Client: My target is mouse WD repeat-containing protein 54 (Wdr54), and my binder is a nanobody. Where does it sit?

Target sequence: MFRRERSIPLRSSAAALSNNLSVLQLPARDLTHFGVVHGPSAQLLSAAPEGVPLAQRQLHVKEGAGVSPPLITQVHWCVLPFRVLLVLTSHRGIQMYESDGSVMVYWHALDSGDASSVQAMFARGIAASVHFICVGTCSGRVLVFDIPAKGPNIVLSEELAGHQTPITDIATERAQGQDGVADMVTADDSGVLCVWRSGPEFTLLTRIPGFGVPCPSVQLWQGIVAAGYGNGQVRLYDASTGALHVQISAHARTISALDLAPEVGKLLSAAEDTFVHIWKLNRNPESGSIEVEHCHGECISDTQVCGARFCDPLGSSFAVTGYDLAEILRFGTV

Starting nanobody: EVQLLESGGGEVQPGGSLRLSCAASGFTFSSYEMSWYRQAPGKQREWVSHIKSGGRTSYAESVKGRFTISRDNAKNTLYLQMSSLRAEDTAVYYCARYSDYWAIEMDVWGQGTLVTVKP

Co-folded model of the target and the binder:
Amino acid sequence: MFRRERSIPLRSSAAALSNNLSVLQLPARDLTHFGVVHGPSAQLLSAAPEGVPLAQRQLHVKEGAGVSPPLITQVHWCVLPFRVLLVLTSHRGIQMYESDGSVMVYWHALDSGDASSVQAMFARGIAASVHFICVGTCSGRVLVFDIPAKGPNIVLSEELAGHQTPITDIATERAQGQDGVADMVTADDSGVLCVWRSGPEFTLLTRIPGFGVPCPSVQLWQGIVAAGYGNGQVRLYDASTGALHVQISAHARTISALDLAPEVGKLLSAAEDTFVHIWKLNRNPESGSIEVEHCHGECISDTQVCGARFCDPLGSSFAVTGYDLAEILRFGTV
Amino acid sequence: EVQLLESGGGEVQPGGSLRLSCAASGFTFSSYEMSWYRQAPGKQREWVSHIKSGGRTSYAESVKGRFTISRDNAKNTLYLQMSSLRAEDTAVYYCARYSDYWAIEMDVWGQGTLVTVKP
């Protein structure tokens, strides 16, 4: 059973964006870093279980000659085998920082500065895959950056073509995997999903067609693709075949966040209907079918949920951001 | 110069006890979070225990109930009291400091002290 814990105050409220909560879990220190976006700024917070912020920092969209509005779409900690980078995506491009947000180490522009082009340009969707950082774009292309073990020599090494509408989210396999290989799922505004395998070049393994509904949030765990859709459905697909195993009418409105506690196979779904639900995922050992059990439901009164994340690998606590809410809500097991 | 120096390692029989010390110098010890880590032969370094500047402690599941971390701010010393030692506790033990709340890595490590639990 989860109970409400002390909230973490924000200087600015959370913007109405899907996946508008990022965490970096530091369980040995009993500490979590949080990232929340509001307009042109991202607020970073470091907090212990008592909920009082111990440190704060703000990041801003890079200044420049670009014509796009300086609006951030996501912030995310990318954990690589040899370093951790904090990645910020916006309507102007991609900014990569040291893990504490203190130093920008890389900039990739999407805004050409051409005033004759009024197309909405933006990056959205961020995940680490082995030594790569993958970032989605509004065209449906996924940019693959090769991250060196040390230093600033980050390069755009590949662009993936599998989507024709803006990328909404990217997630990498959450289960412990084979050395040097990681599967990754990408999602878009039409509900198309692509499963990729990392390597010298990324290989498309599976394409799951959309059905006319956006997929704002996606997760990948033990070969299970969990997708949260704009109509409130959670769908579970086999990553290797693309077969739909489970369809749940989980929420009454758009799902705005999915997260996974990989050590216990728990999936968190959160939506604009003000609910957060926790599900237990399993495979039947005899049939191989994906199965799901509902574990917990939480009503977040007075706000549409924008982001929700587990704060530990066992799924013993989670945090929630809401539209126009100037705090991060926290919930833990007794 | 910021320095951490571990001591107190040695050989002990299973079920025995040892107390490790970490002498800190070159910084305001009472203001910093401190940890113990260990590295067994052929294995990756693993977290053992943590103590905050205010004294709150935490432990890895494998040592909970057997090990106690403590600090003496007047002596600038971190301690690890180990009891009910097992063969799997054989490792080099390191003390380490975090620079601030944003740090994801330790900024200062000691040289380590060897603990061997013999059958």

Consultant: The site includes the target's helical Pro27, Ala28 and Arg29, strand residues such as Asp30, His33 and Leu54, and loop residues such as Glu50. Numbering is sequential along each chain, not an antibody scheme. All structures and outcomes here are computed predictions, untested by experiment. Each round is compared with the best design so far, the reference.

Client: How should the nanobody's Ala103→Glu variant rank?

Consultant: Far below the reference in predicted binding. Ala103, in CDR3, makes a backbone hydrogen bond to target Arg29, whereas the glutamate variant has no reliable placement. A longer, charged side chain may not fit here.

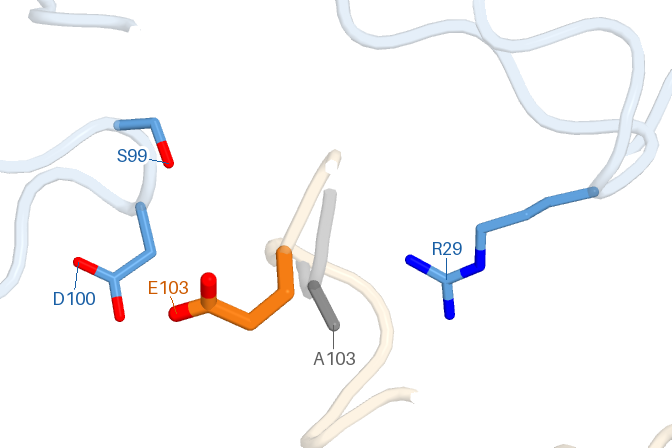
Ala103→Glu, with the old side chain gray, the new one orange, and target Arg29, Ser99 and Asp100 blue. In every panel, a dashed line is a polar contact in that particular model; a bond that most other predictions lack is treated as absent in the text.

Client: Does Glu33→Arg help or harm?

Consultant: It harms predicted binding severely. Glu33, in CDR1, forms a salt bridge with target Arg29, and with arginine the docking becomes uncertain. The likely cause is that attraction gives way to repulsion between two positive charges.

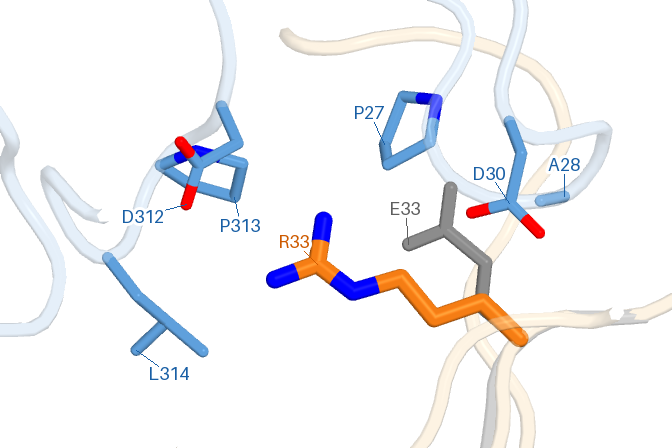
Glu33→Arg, with the old binder laid onto the new pose, near target Pro27, Ala28, Asp30 and Asp312.

Client: Is binding gained or reduced with Lys52→Arg?

Consultant: Gained, in the prediction, and this becomes the reference. This CDR2 residue keeps its hydrogen bond to the backbone of target Arg29 and adds a salt bridge with target Glu50. Arginine's broad charged tip may serve both partners at once. Elsewhere, binder Tyr101 loses touch with target Ala55, and binder Ile104 with target Leu26.

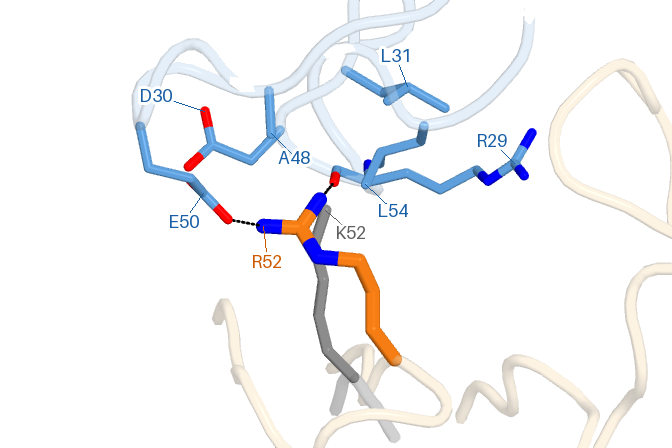
Lys52→Arg beside target Arg29, Asp30, Glu50 and Leu54.

Client: What is the expected effect of Arg56→Tyr?

Consultant: Essentially none, so Arg56 stays. In CDR2, it lies against target Glu50 in a salt bridge, while tyrosine instead touches and hydrogen-bonds to target Asp30. Binder Tyr101 gains contact with target Leu31, but binder Asp100 loses its backbone bond to target Arg29, and binder Ile104 leaves target Ser99. The gains and losses plausibly cancel.

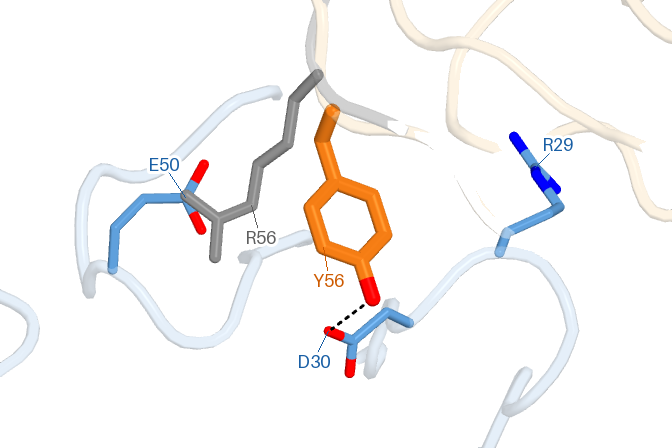
Arg56→Tyr beside target Arg29, Asp30 and Glu50.

Client: Where does Ala103→Gly rank?

Consultant: Far below the reference, as modelled. Alanine's backbone bond to target Arg29 gives way to an uncertain pose. Glycine may make the loop too flexible. Taken with the glutamate result, this suggests a need for a residue that is small yet restrains the backbone.

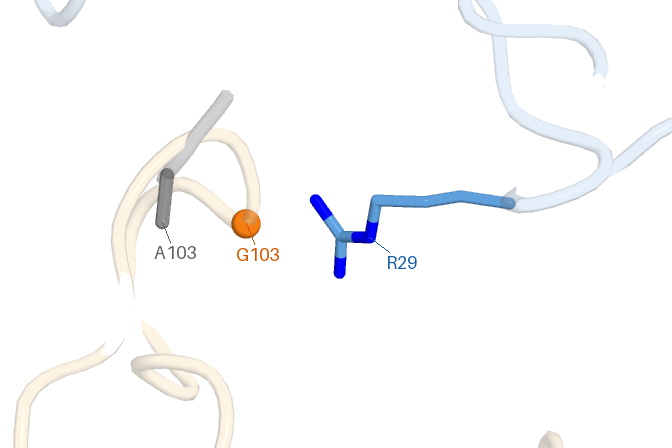
Ala103→Gly beside target Arg29.

Client: Tell me plainly whether Arg52→Phe helps or harms.

Consultant: It is predicted to harm binding greatly, and no dependable complex emerges. Phenylalanine's ring can supply neither the hydrogen bond to the backbone of target Arg29 nor the salt bridge with target Glu50. This position seems to need a positively charged donor.

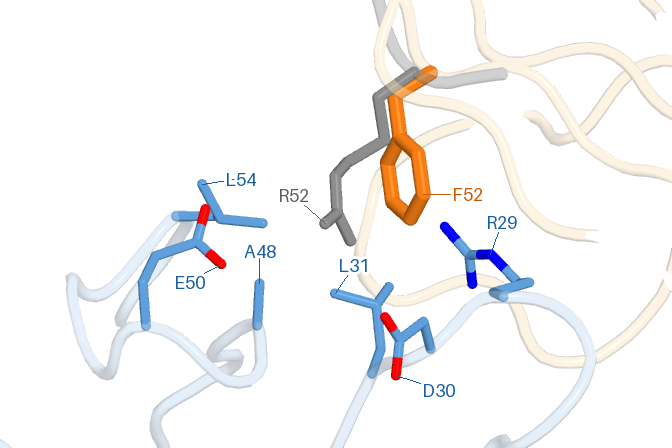
Arg52→Phe beside target Arg29, Asp30, Glu50 and Leu54.

Client: Is binding gained or reduced with Arg56→His?

Consultant: Predicted binding is gained, and the change is carried forward. Histidine still rests against target Glu50, but without arginine's salt bridge. That bridge appears dispensable, though the contacts don't explain why histidine does better.

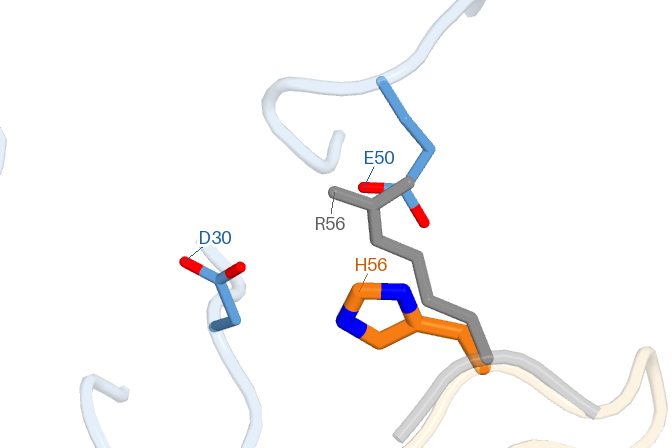
Arg56→His beside target Asp30 and Glu50.

Client: What should I expect from His50→Glu in the binder?

Consultant: It is expected to diminish binding sharply. His50, in CDR2, lies against target Arg29, and the variant cannot be placed with confidence. An acid near arginine looks attractive, but it may sacrifice the ring's packing and crowd negative charge around binder Glu33.

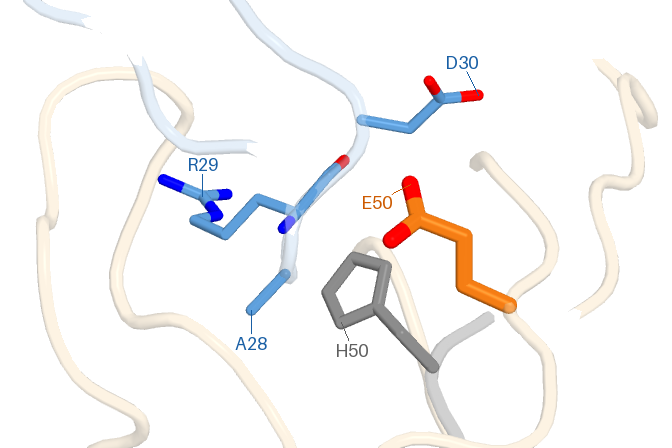
His50→Glu beside target Ala28, Arg29 and Asp30.

Client: How does Ser58→Gln rank?

Consultant: About level with the reference in predicted binding, so serine stays. Ser58, in CDR2, hydrogen-bonds to the backbone of target Ala28. Glutamine bonds to the backbone of target Pro27 instead and touches target Asp30, apparently an even trade.

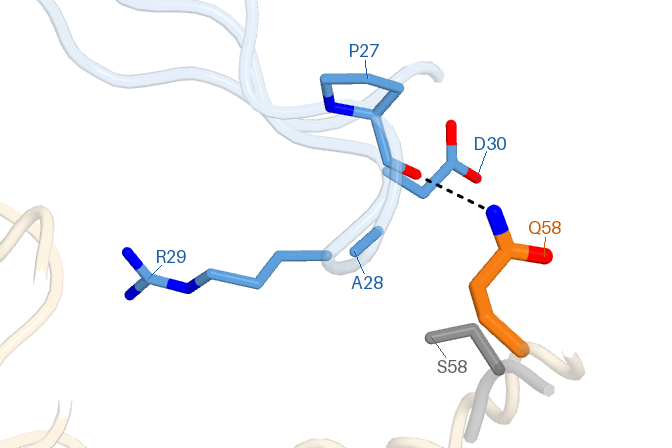
Ser58→Gln beside target Pro27, Ala28, Arg29 and Asp30.

Client: Does Ser58→Tyr help or harm?

Consultant: It harms computed binding badly. Tyrosine leans on target Asp30 but gives up the bond to target Ala28. Binder His50 loses contact with target Arg29, and binder Arg52 comes close to that residue's like charge. New contacts, binder Arg52 with target Leu54 and binder Ile104 with target Leu26, don't compensate. The bulky ring probably disturbs the arrangement around Arg29.

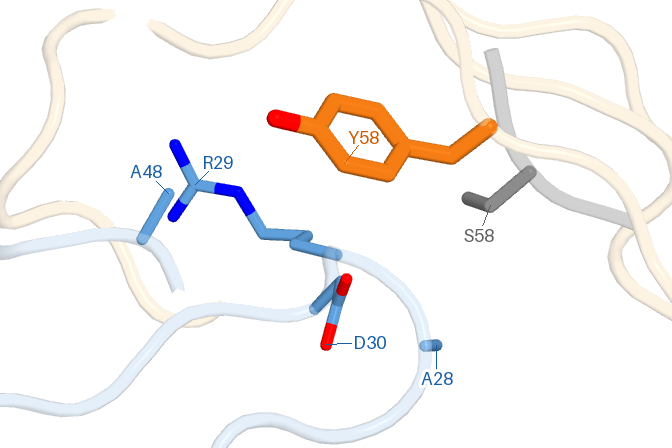
Ser58→Tyr beside target Ala28, Arg29, Asp30 and Ala48.

Client: Is binding gained or reduced with Ser58→Asn?

Consultant: Gained, as predicted, making this the new reference. Asparagine hydrogen-bonds to the backbones of both target Pro27 and Ala28, where serine and glutamine each reach only one. Its short amide seems well sized to span them.

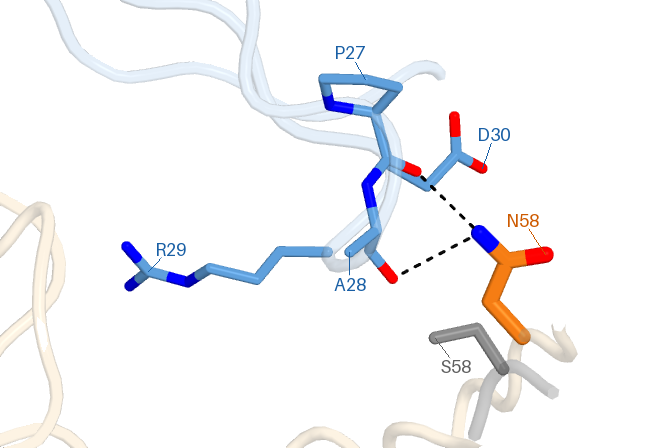
Ser58→Asn beside target Pro27, Ala28, Arg29 and Asp30.

Client: What is the expected effect of Tyr101→Lys?

Consultant: It is expected to diminish binding, so tyrosine stays. Either residue at this CDR3 position makes a backbone bond to target Arg29 and touches target Leu54. Binder His50 gains contact with target Ala28 and binder His56 a hydrogen bond to target Glu50, while binder Trp102 loses target Arg57. These shifts don't clearly explain the drop, though the ring may support the loop better than flexible lysine.

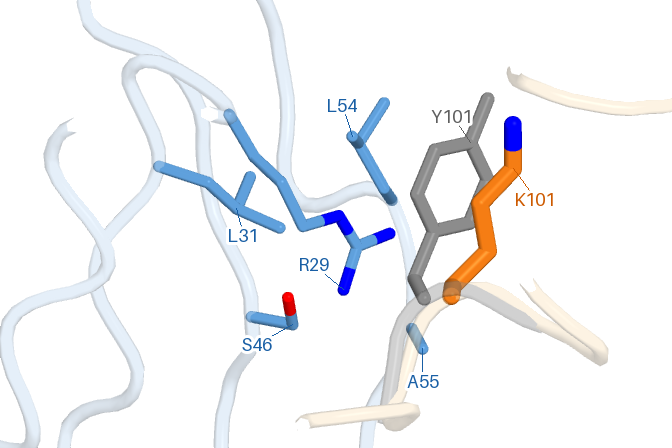
Tyr101→Lys beside target Arg29, Leu31, Leu54 and Ala55.

Client: Where should Trp102→Thr rank?

Consultant: Far below the reference in the predictions. Trp102, in CDR3, makes a backbone bond to target His33 and nestles among the target's His33, Leu44, Leu45, Ser46, Ala55, Gln56, Arg57 and Asp100. Threonine yields no trustworthy pose, probably because it is too small to cover that surface.

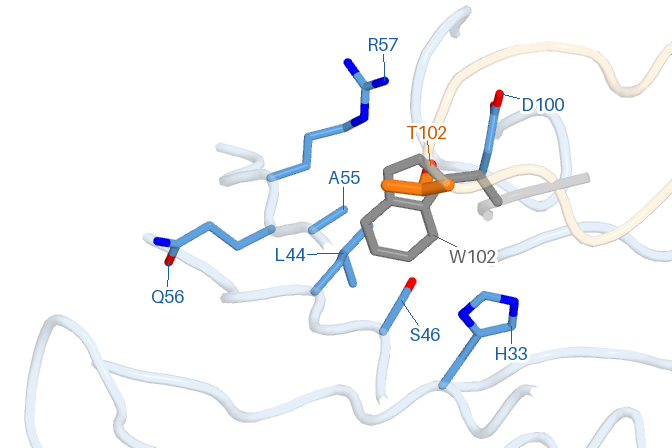
Trp102→Thr beside target His33, Leu44, Ser46, Gln56 and Arg57.

Client: Does Tyr98→Gln help or harm?

Consultant: It harms modelled binding greatly. Both residues at this CDR3 position touch target Arg29. With glutamine, however, binder Asp100 loses its backbone bond to Arg29 and sits near the target's own Asp100, a like charge. Binder Ile104 gains contacts with target Leu24 and Leu26, but evidently not enough. The aromatic ring may hold the loop in register.

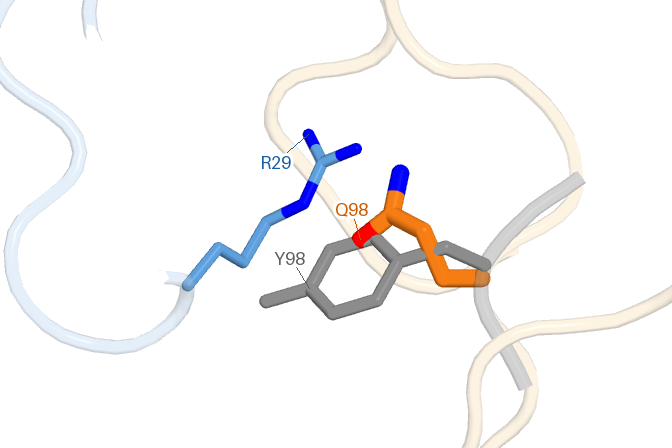
Tyr98→Gln beside target Arg29.

Client: Which design is best overall?

Consultant: Lys52→Arg + Arg56→His + Ser58→Asn, which ranks far above the start in predicted binding and has a confidently modelled interface. In that complex, binder His56 hydrogen-bonds to target Asp30. Binder Arg52 keeps its bond to target Arg29 but shows no salt bridge with target Glu50, so that bridge may not be the whole reason for its benefit.

Final sequence: EVQLLESGGGEVQPGGSLRLSCAASGFTFSSYEMSWYRQAPGKQREWVSHIRSGGHTNYAESVKGRFTISRDNAKNTLYLQMSSLRAEDTAVYYCARYSDYWAIEMDVWGQGTLVTVKP

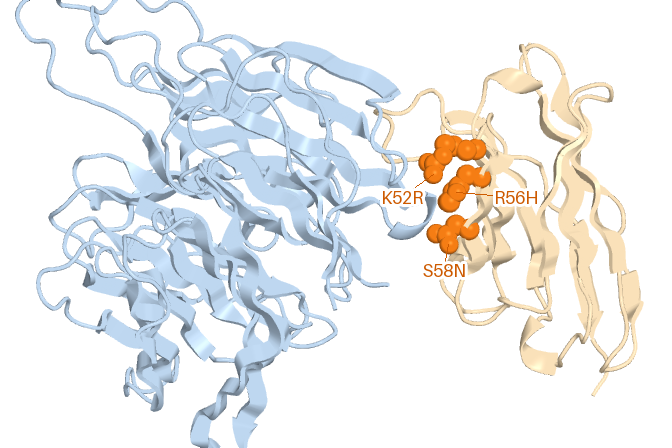
The whole final complex, with the target pale blue, the binder pale orange, and side chains that differ from the start as orange spheres.

Client: What does this target want from a binder?

Consultant: The predictions favor surrounding target Arg29. The binder does this with an acid at 33, rings at 50 and 98, arginine at 52, and backbone bonds from 100, 101 and 103. They also favor tryptophan at 102 against the target's strands, tyrosine at 101, alanine at 103, and a short amide at 58. Position 56 is more tolerant, with histidine the best of those compared.

They disfavor reversing the charge at 33, an acid at 50, a nonpolar ring at 52, a bulky ring at 58, glycine or glutamate at 103, and giving up the aromatic side chains at 98, 101 or 102.